# Side-chain edits in a minibinder against bacterial ferritin

The target was bacterial ferritin.

Target sequence: MLKAPMIEKLNEQMNLELYSSLLYQQMSAWCSFNSFEGAAAFLRRHAQEEMTHMQRLFDYLTDTGSLPRINTVQSPVAEYASLDELFRVTYEHEQLITSKIK

Starting binder: NRRLDELIRQIEGILERLRALEAASDPNDPADRRRIEAIADEFNRVFRALLQVLRELDAEDFGGPSSREDWQ

The two are predicted to dock like this:
């Protein structure tokens, strides 16, 4: 039996993983469009890993009798000035998630 | 956390080198493109290590000290 604060924390983490997956998928499209195919493949794979993490939390909530709640998803940024900017946004996103959730 | 701090320093150095390289690069020069791809590969490797550390910290927060941090 999960306590309410834990349910809320897990659900928040699930939504962050979902947004992260969408962000990395969008970034991979920018990389492909600009002929950075190595980076595109990395980010696509990373997006898939984030979706797997989201699904695990989703399944854990359902398996323990909670209704997962998917929140409004902000559209990820689609255009970047350079690969440096894209990687910096990637790095800052993970730092922000760490500071807010942990 | 010493490992996290070291990975952060590595990432920031890689990004600074990438910025400098892109500013000095000719997008039509294959040697410049190879150098950019090499830095991108370096970023990918260090960034995955950073993610691993962050995931270990997340597991501890959710599961408490090591025991079923697995939540299963």

All structures and outcomes here came from computational prediction, and none was measured in an experiment.

## 1. Proline 27 to leucine

Pro27, in a binder loop, had no lasting contact with the target. Leucine brought a large predicted gain, and this variant became the parent. Leu27 rested against target Phe36, probably helping to bury that ring, although binder Phe47, Leu51 and Phe62 lost some packing.

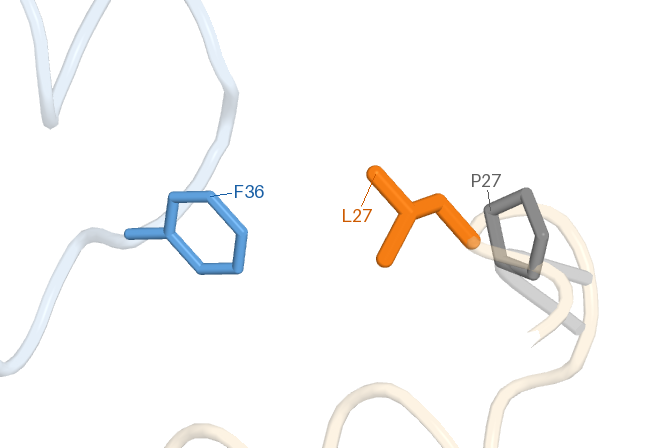
Proline 27 to leucine beside target Phe36, with the old side chain gray, the new one orange and the target's residues blue. These views use one predicted model apiece and draw its polar contacts as dashes; only those that persist from model to model count as bonds in the text.

## 2. Proline 65 to glutamate

Pro65, in the binder's tail, grazed target Tyr60. The variant scored level with the parent and was set aside. Glu65 found no steady partner, suggesting that the original contact mattered little.

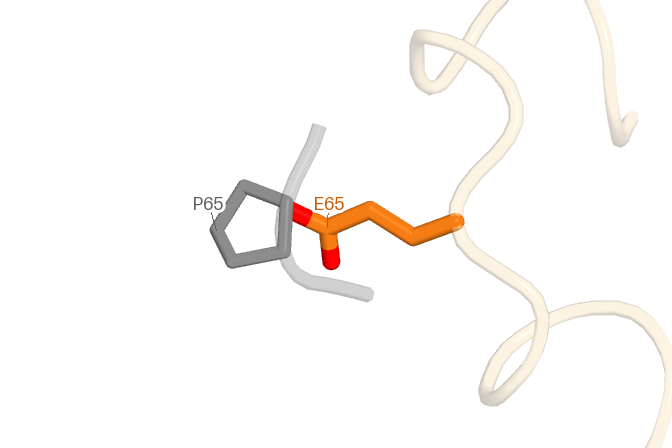
Proline 65 to glutamate, with the old binder overlaid on the new pose and no target residue near enough to draw.

## 3. Alanine 40 to phenylalanine

Ala40, in binder helix 2, sat against target Phe87. The modelled interface deteriorated sharply, and the edit was dropped. The binder could no longer be placed reliably, likely because a space suited to a methyl group could not hold an aromatic ring.

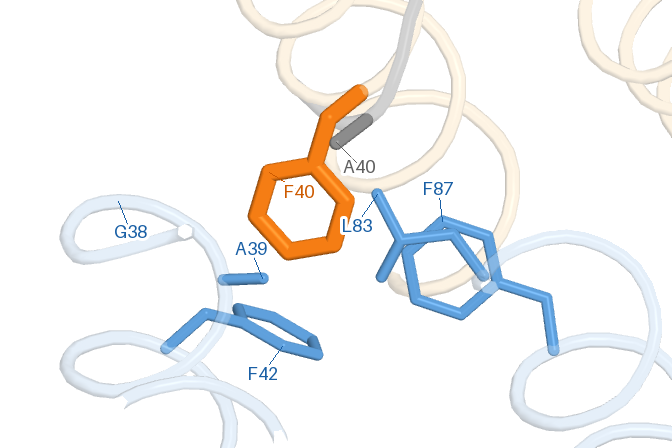
Alanine 40 to phenylalanine among target Gly38, Ala39, Phe42, Leu83 and Phe87.

## 4. Isoleucine 36 to methionine

Ile36, in binder helix 2, leaned on target Phe36. Predicted affinity fell steeply, so isoleucine stayed. Met36 still reached Phe36, but binder Glu37 lost its hydrogen bond to the target's Gly38 backbone, and binder Glu22 lay near the like-charged target Asp84. The branched isoleucine may have seated the helix better than flexible methionine.

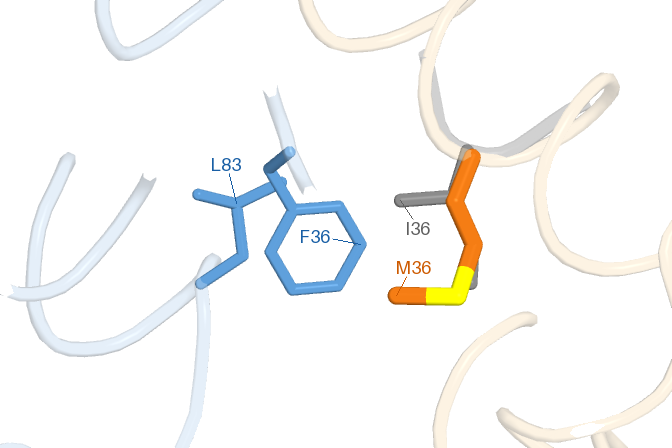
Isoleucine 36 to methionine near target Phe36 and Leu83.

## 5. Glutamate 12 to leucine and arginine 33 to methionine

Glu12, in binder helix 1, hydrogen-bonded to target Tyr91, while Arg33, in helix 2, bonded to the backbone of target Asn34 and Ser35. The variant heavily underperformed in silico and was discarded. No dependable pose emerged. Neither nonpolar replacement could preserve those bonds, a plausible cause, but their separate effects were unknown.

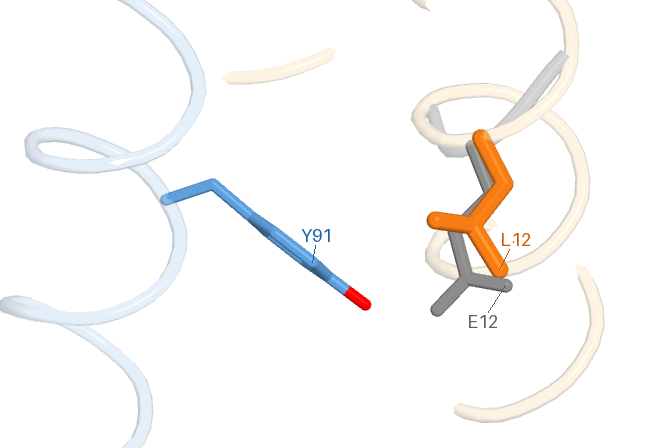
Glutamate 12 to leucine beside target Tyr91, with the variant overlaid on the parent's pose.

## 6. Glutamate 37 to tryptophan

Binder Glu37, in helix 2, touched target Phe36 and hydrogen-bonded to the backbone of target Glu37 and Gly38. A large predicted loss left the parent in place. The pose became uncertain, probably because tryptophan added bulk and could not accept backbone hydrogen bonds as a carboxylate does.

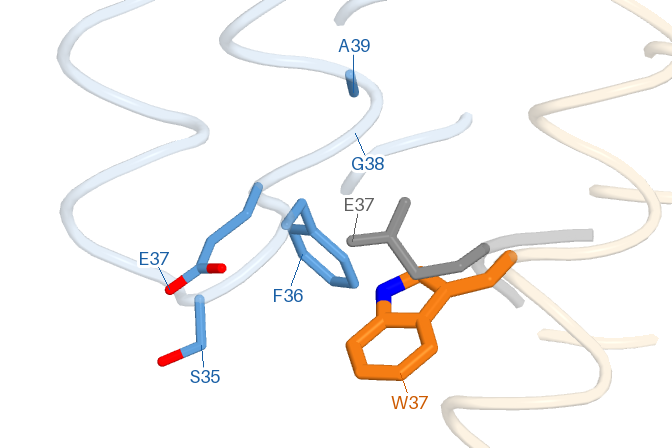
Glutamate 37 to tryptophan against the target stretch from Ser35 to Ala39.

## 7. Aspartate 58 to leucine

Asp58, in binder helix 2, only brushed target Ile101. Predicted affinity held steady, and the edit was not kept. Leu58 contacted target Gln13 and Ile101, but binder Phe62 left Ile101 and other packing shifted, so gains and losses may have cancelled.

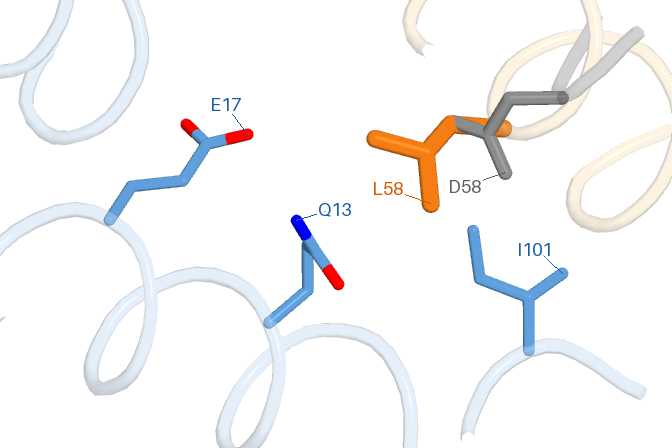
Aspartate 58 to leucine near target Gln13, Glu17 and Ile101.

## 8. Phenylalanine 62 to methionine

Phe62, late in binder helix 2, lay against target Ile101. The variant roughly matched the parent in silico and did not replace it. Met62 only skimmed target Lys9 and Ile101, suggesting that close packing here was dispensable.

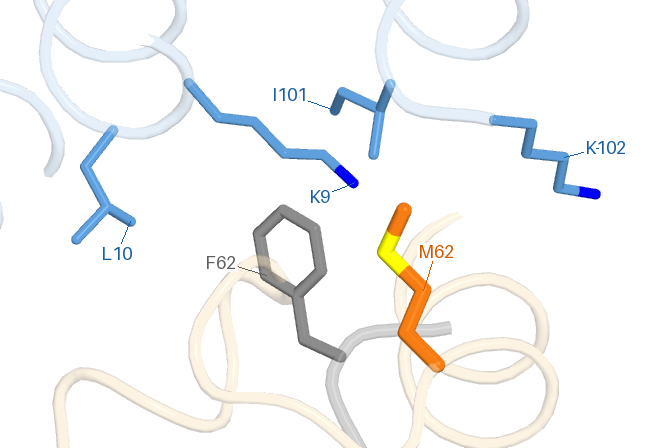
Phenylalanine 62 to methionine near target Lys9, Leu10, Ile101 and Lys102.

## 9. Arginine 68 to threonine and tryptophan 71 to glutamine

In the binder's tail, Arg68 grazed target Gln13, and Trp71 covered target Arg56 and Leu57. The pair produced a predicted loss and was rejected. Neither new residue held a contact. Losing the broad tryptophan ring was a plausible cause, though that edit was never tested alone.

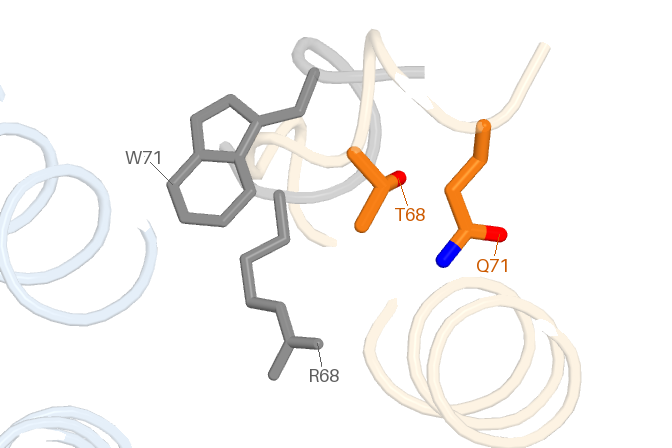
Arginine 68 to threonine and tryptophan 71 to glutamine, with the old binder overlaid on the new pose and no target residue near enough to draw.

## 10. Arginine 68 to tyrosine

The binder's tail residue Arg68 had only its faint contact with target Gln13. There was no clear predicted change, and the parent stood. Tyr68 engaged nothing consistently, so this position probably contributed little.

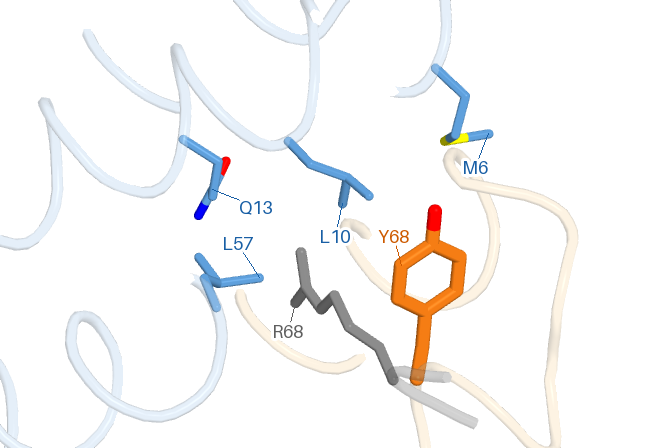
Arginine 68 to tyrosine with target Met6, Leu10, Gln13 and Leu57.

## 11. Arginine 19 to serine and phenylalanine 47 to arginine

Arg19, in binder helix 1, formed a salt bridge with target Asp84 while lying near target Arg88. Phe47, in helix 2, nestled against target His46, Thr90 and Glu94. Predicted affinity fell sharply, and both edits were dropped. The variant had no reliable placement. Burying a charge at 47, removing the salt bridge, or both could have been responsible.

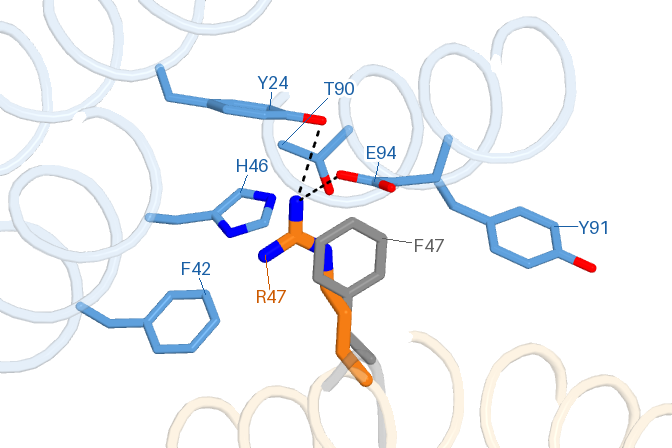
Phenylalanine 47 to arginine among target Tyr24, Phe42, His46, Thr90, Tyr91 and Glu94.

## 12. Isoleucine 8 to tyrosine and aspartate 58 to glutamine

Ile8, in binder helix 1, scarcely reached target Tyr91 and Gln95, and Asp58, in helix 2, brushed target Ile101. The variant outperformed the parent in silico, and both edits were carried forward. Tyr8 settled against Tyr91 and Gln95, while Gln58 met target Gln13 and Ile101. Longer side chains may have closed gaps, but neither edit could be credited alone, and similar contacts from Leu58 had brought no gain.

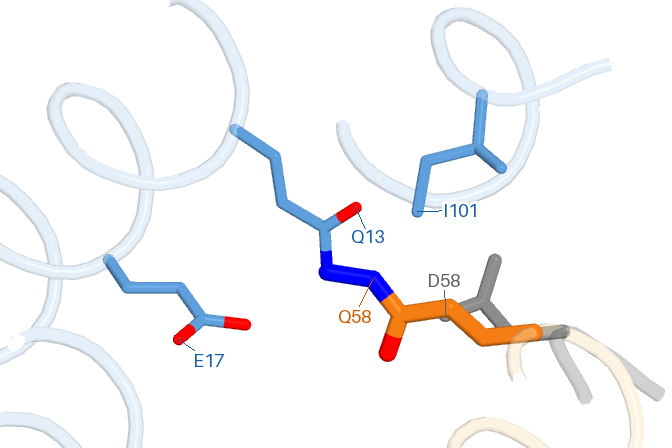
Aspartate 58 to glutamine near target Gln13, Glu17 and Ile101.

## 13. Phenylalanine 47 to leucine and arginine 55 to methionine

In binder helix 2, Phe47 contacted target His46, Thr90 and Glu94, while Arg55 formed salt bridges with target Glu17 and Glu50 and a hydrogen bond with His53. The modelled interface deteriorated, so the parent was retained. Leu47 hardly reached the ring's former partners, and Met55 held no contact. Looser packing and lost charge pairing may both have contributed.

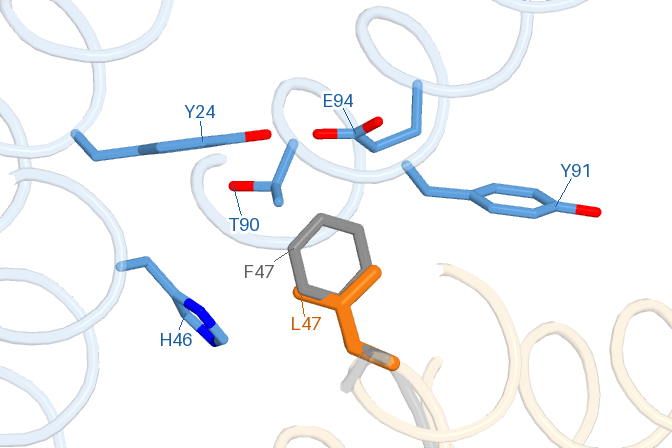
Phenylalanine 47 to leucine among target Tyr24, His46, Thr90, Tyr91 and Glu94.

## 14. Leucine 15 to glutamine and arginine 55 to tyrosine

Leu15, in binder helix 1, pressed against target Phe87 and Arg88, while Arg55, in helix 2, engaged target Glu17, Glu50 and His53. The predicted loss was large, and neither edit was kept. Gln15 still touched Phe87 and bonded to its backbone, while Tyr55 kept only packing with His53. A polar group on a hydrophobic patch and the missing salt bridges were both plausible costs.

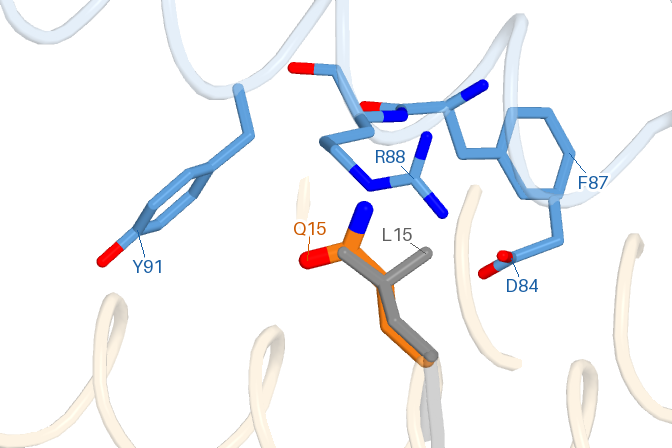
Leucine 15 to glutamine near target Asp84, Phe87, Arg88 and Tyr91.

## 15. Phenylalanine 62 to arginine

In this parent, Phe62 of helix 2 lay across target Met6, Lys9 and Leu10. Predicted affinity was essentially unchanged, and phenylalanine stayed. Arg62 merely grazed target Gln13, again suggesting that the ring's contacts added little.

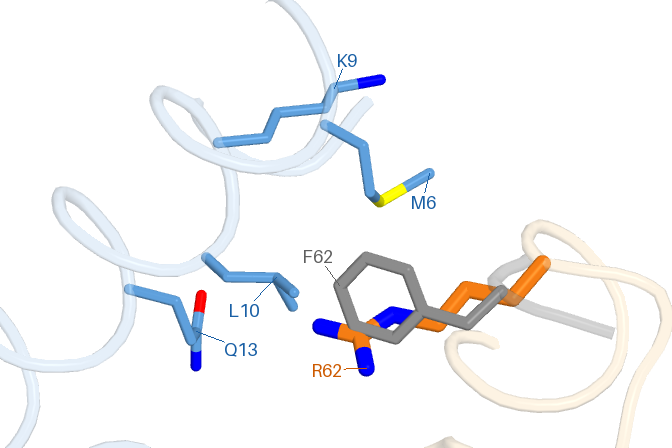
Phenylalanine 62 to arginine near target Met6, Lys9, Leu10 and Gln13.

## 16. Leucine 54 to arginine

Leu54, in binder helix 2, touched target Thr98. Predicted affinity rose, making this variant the parent. Arg54 formed salt bridges with target Glu17, Glu50 and Glu94 and lay along Ile97, Thr98 and Ile101. Binder Gln58 also gained a hydrogen bond to target Glu17. Arginine probably suited the site because its long stem preserved packing while its charged tip complemented the acidic cluster.

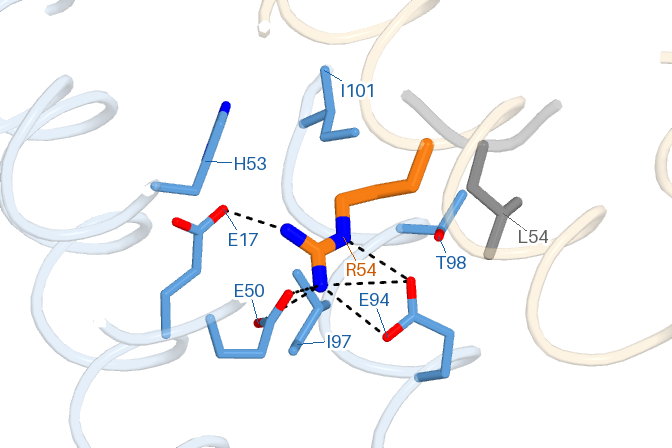
Leucine 54 to arginine among target Glu17, Glu50, Glu94, Ile97, Thr98 and Ile101.

## 17. Tyrosine 8 to arginine

Tyr8, in binder helix 1, rested on target Tyr91 and Gln95. The variant performed about as well as the parent in silico and was not adopted. Arg8 kept the Tyr91 contact, and binder Glu12 lost its salt bridge to target Arg88. Apparently neither that bridge nor a ring at position 8 was essential.

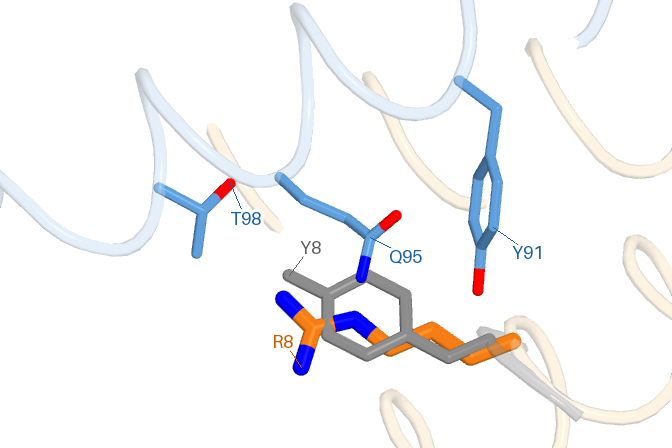
Tyrosine 8 to arginine near target Tyr91, Gln95 and Thr98.

## 18. Phenylalanine 43 to tyrosine and aspartate 70 to tyrosine

Phe43, in binder helix 2, contacted target Phe87, Thr90 and Tyr91, while Asp70, in the tail, paired with target Arg56. Neither a predicted gain nor a loss resulted, and the parent remained. Tyr43 hydrogen-bonded to Thr90 and the backbone of Phe87 and Tyr91. Tyr70 exchanged the salt bridge for contacts with target Asp59, Tyr60 and Asp63. The additions may only have offset the lost interactions and the cost of burying a hydroxyl.

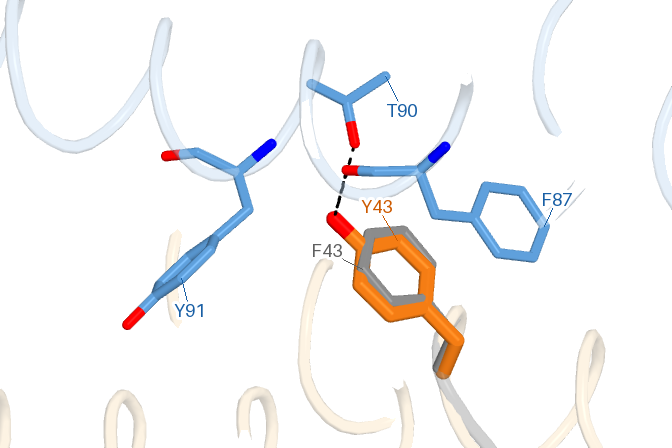
Phenylalanine 43 to tyrosine beside target Phe87, Thr90 and Tyr91.

## The final design

Variant 16 was the best overall, with a confidently modelled interface and a large predicted gain over the start. It carried isoleucine 8 to tyrosine, proline 27 to leucine, leucine 54 to arginine and aspartate 58 to glutamine.

Final binder: NRRLDELYRQIEGILERLRALEAASDLNDPADRRRIEAIADEFNRVFRALLQVRRELQAEDFGGPSSREDWQ

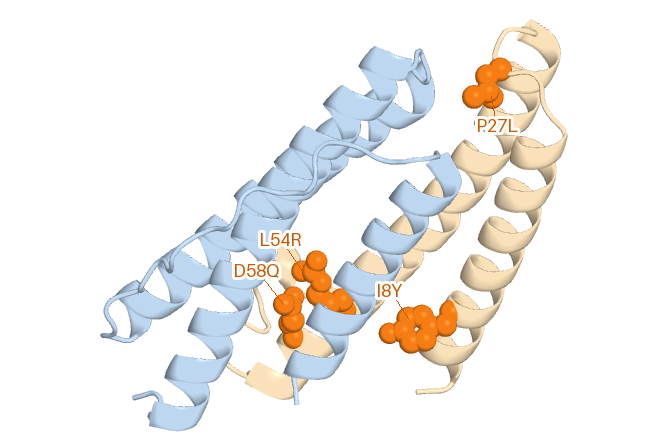
The final complex, with the target pale blue, the binder pale orange and the side chains that differ from the start as orange spheres.

## What this target wants from a binder

The predictions favored a hydrophobic core around target Phe87, Thr90 and Tyr91, with binder Leu15, rings at 43 and 47, and a small residue at 40. Near target Phe36, they favored branched Ile36 and leucine over proline at 27, although Leu27's direct contact was not evident in the final model.

Polar side chains were favored where they had specific partners: binder Glu37 against the target backbone, and arginine at 54, and probably 55, facing the target's cluster of Glu17, Glu50 and Glu94. Support for binder Glu12, Leu15, Arg19, Arg33, Phe47 and Arg55, and for Tyr8 with Gln58, came only from paired edits. Binder positions 62, 65 and 68 tolerated substitution without benefit, whereas Trp71 was probably worth keeping.

The predictions argued against bulky rings at binder positions 37 and 40 and methionine at 36. With less certainty, they also disfavored polar or charged residues in the core and nonpolar replacements for the side chains that bonded to the target's backbone or acidic cluster.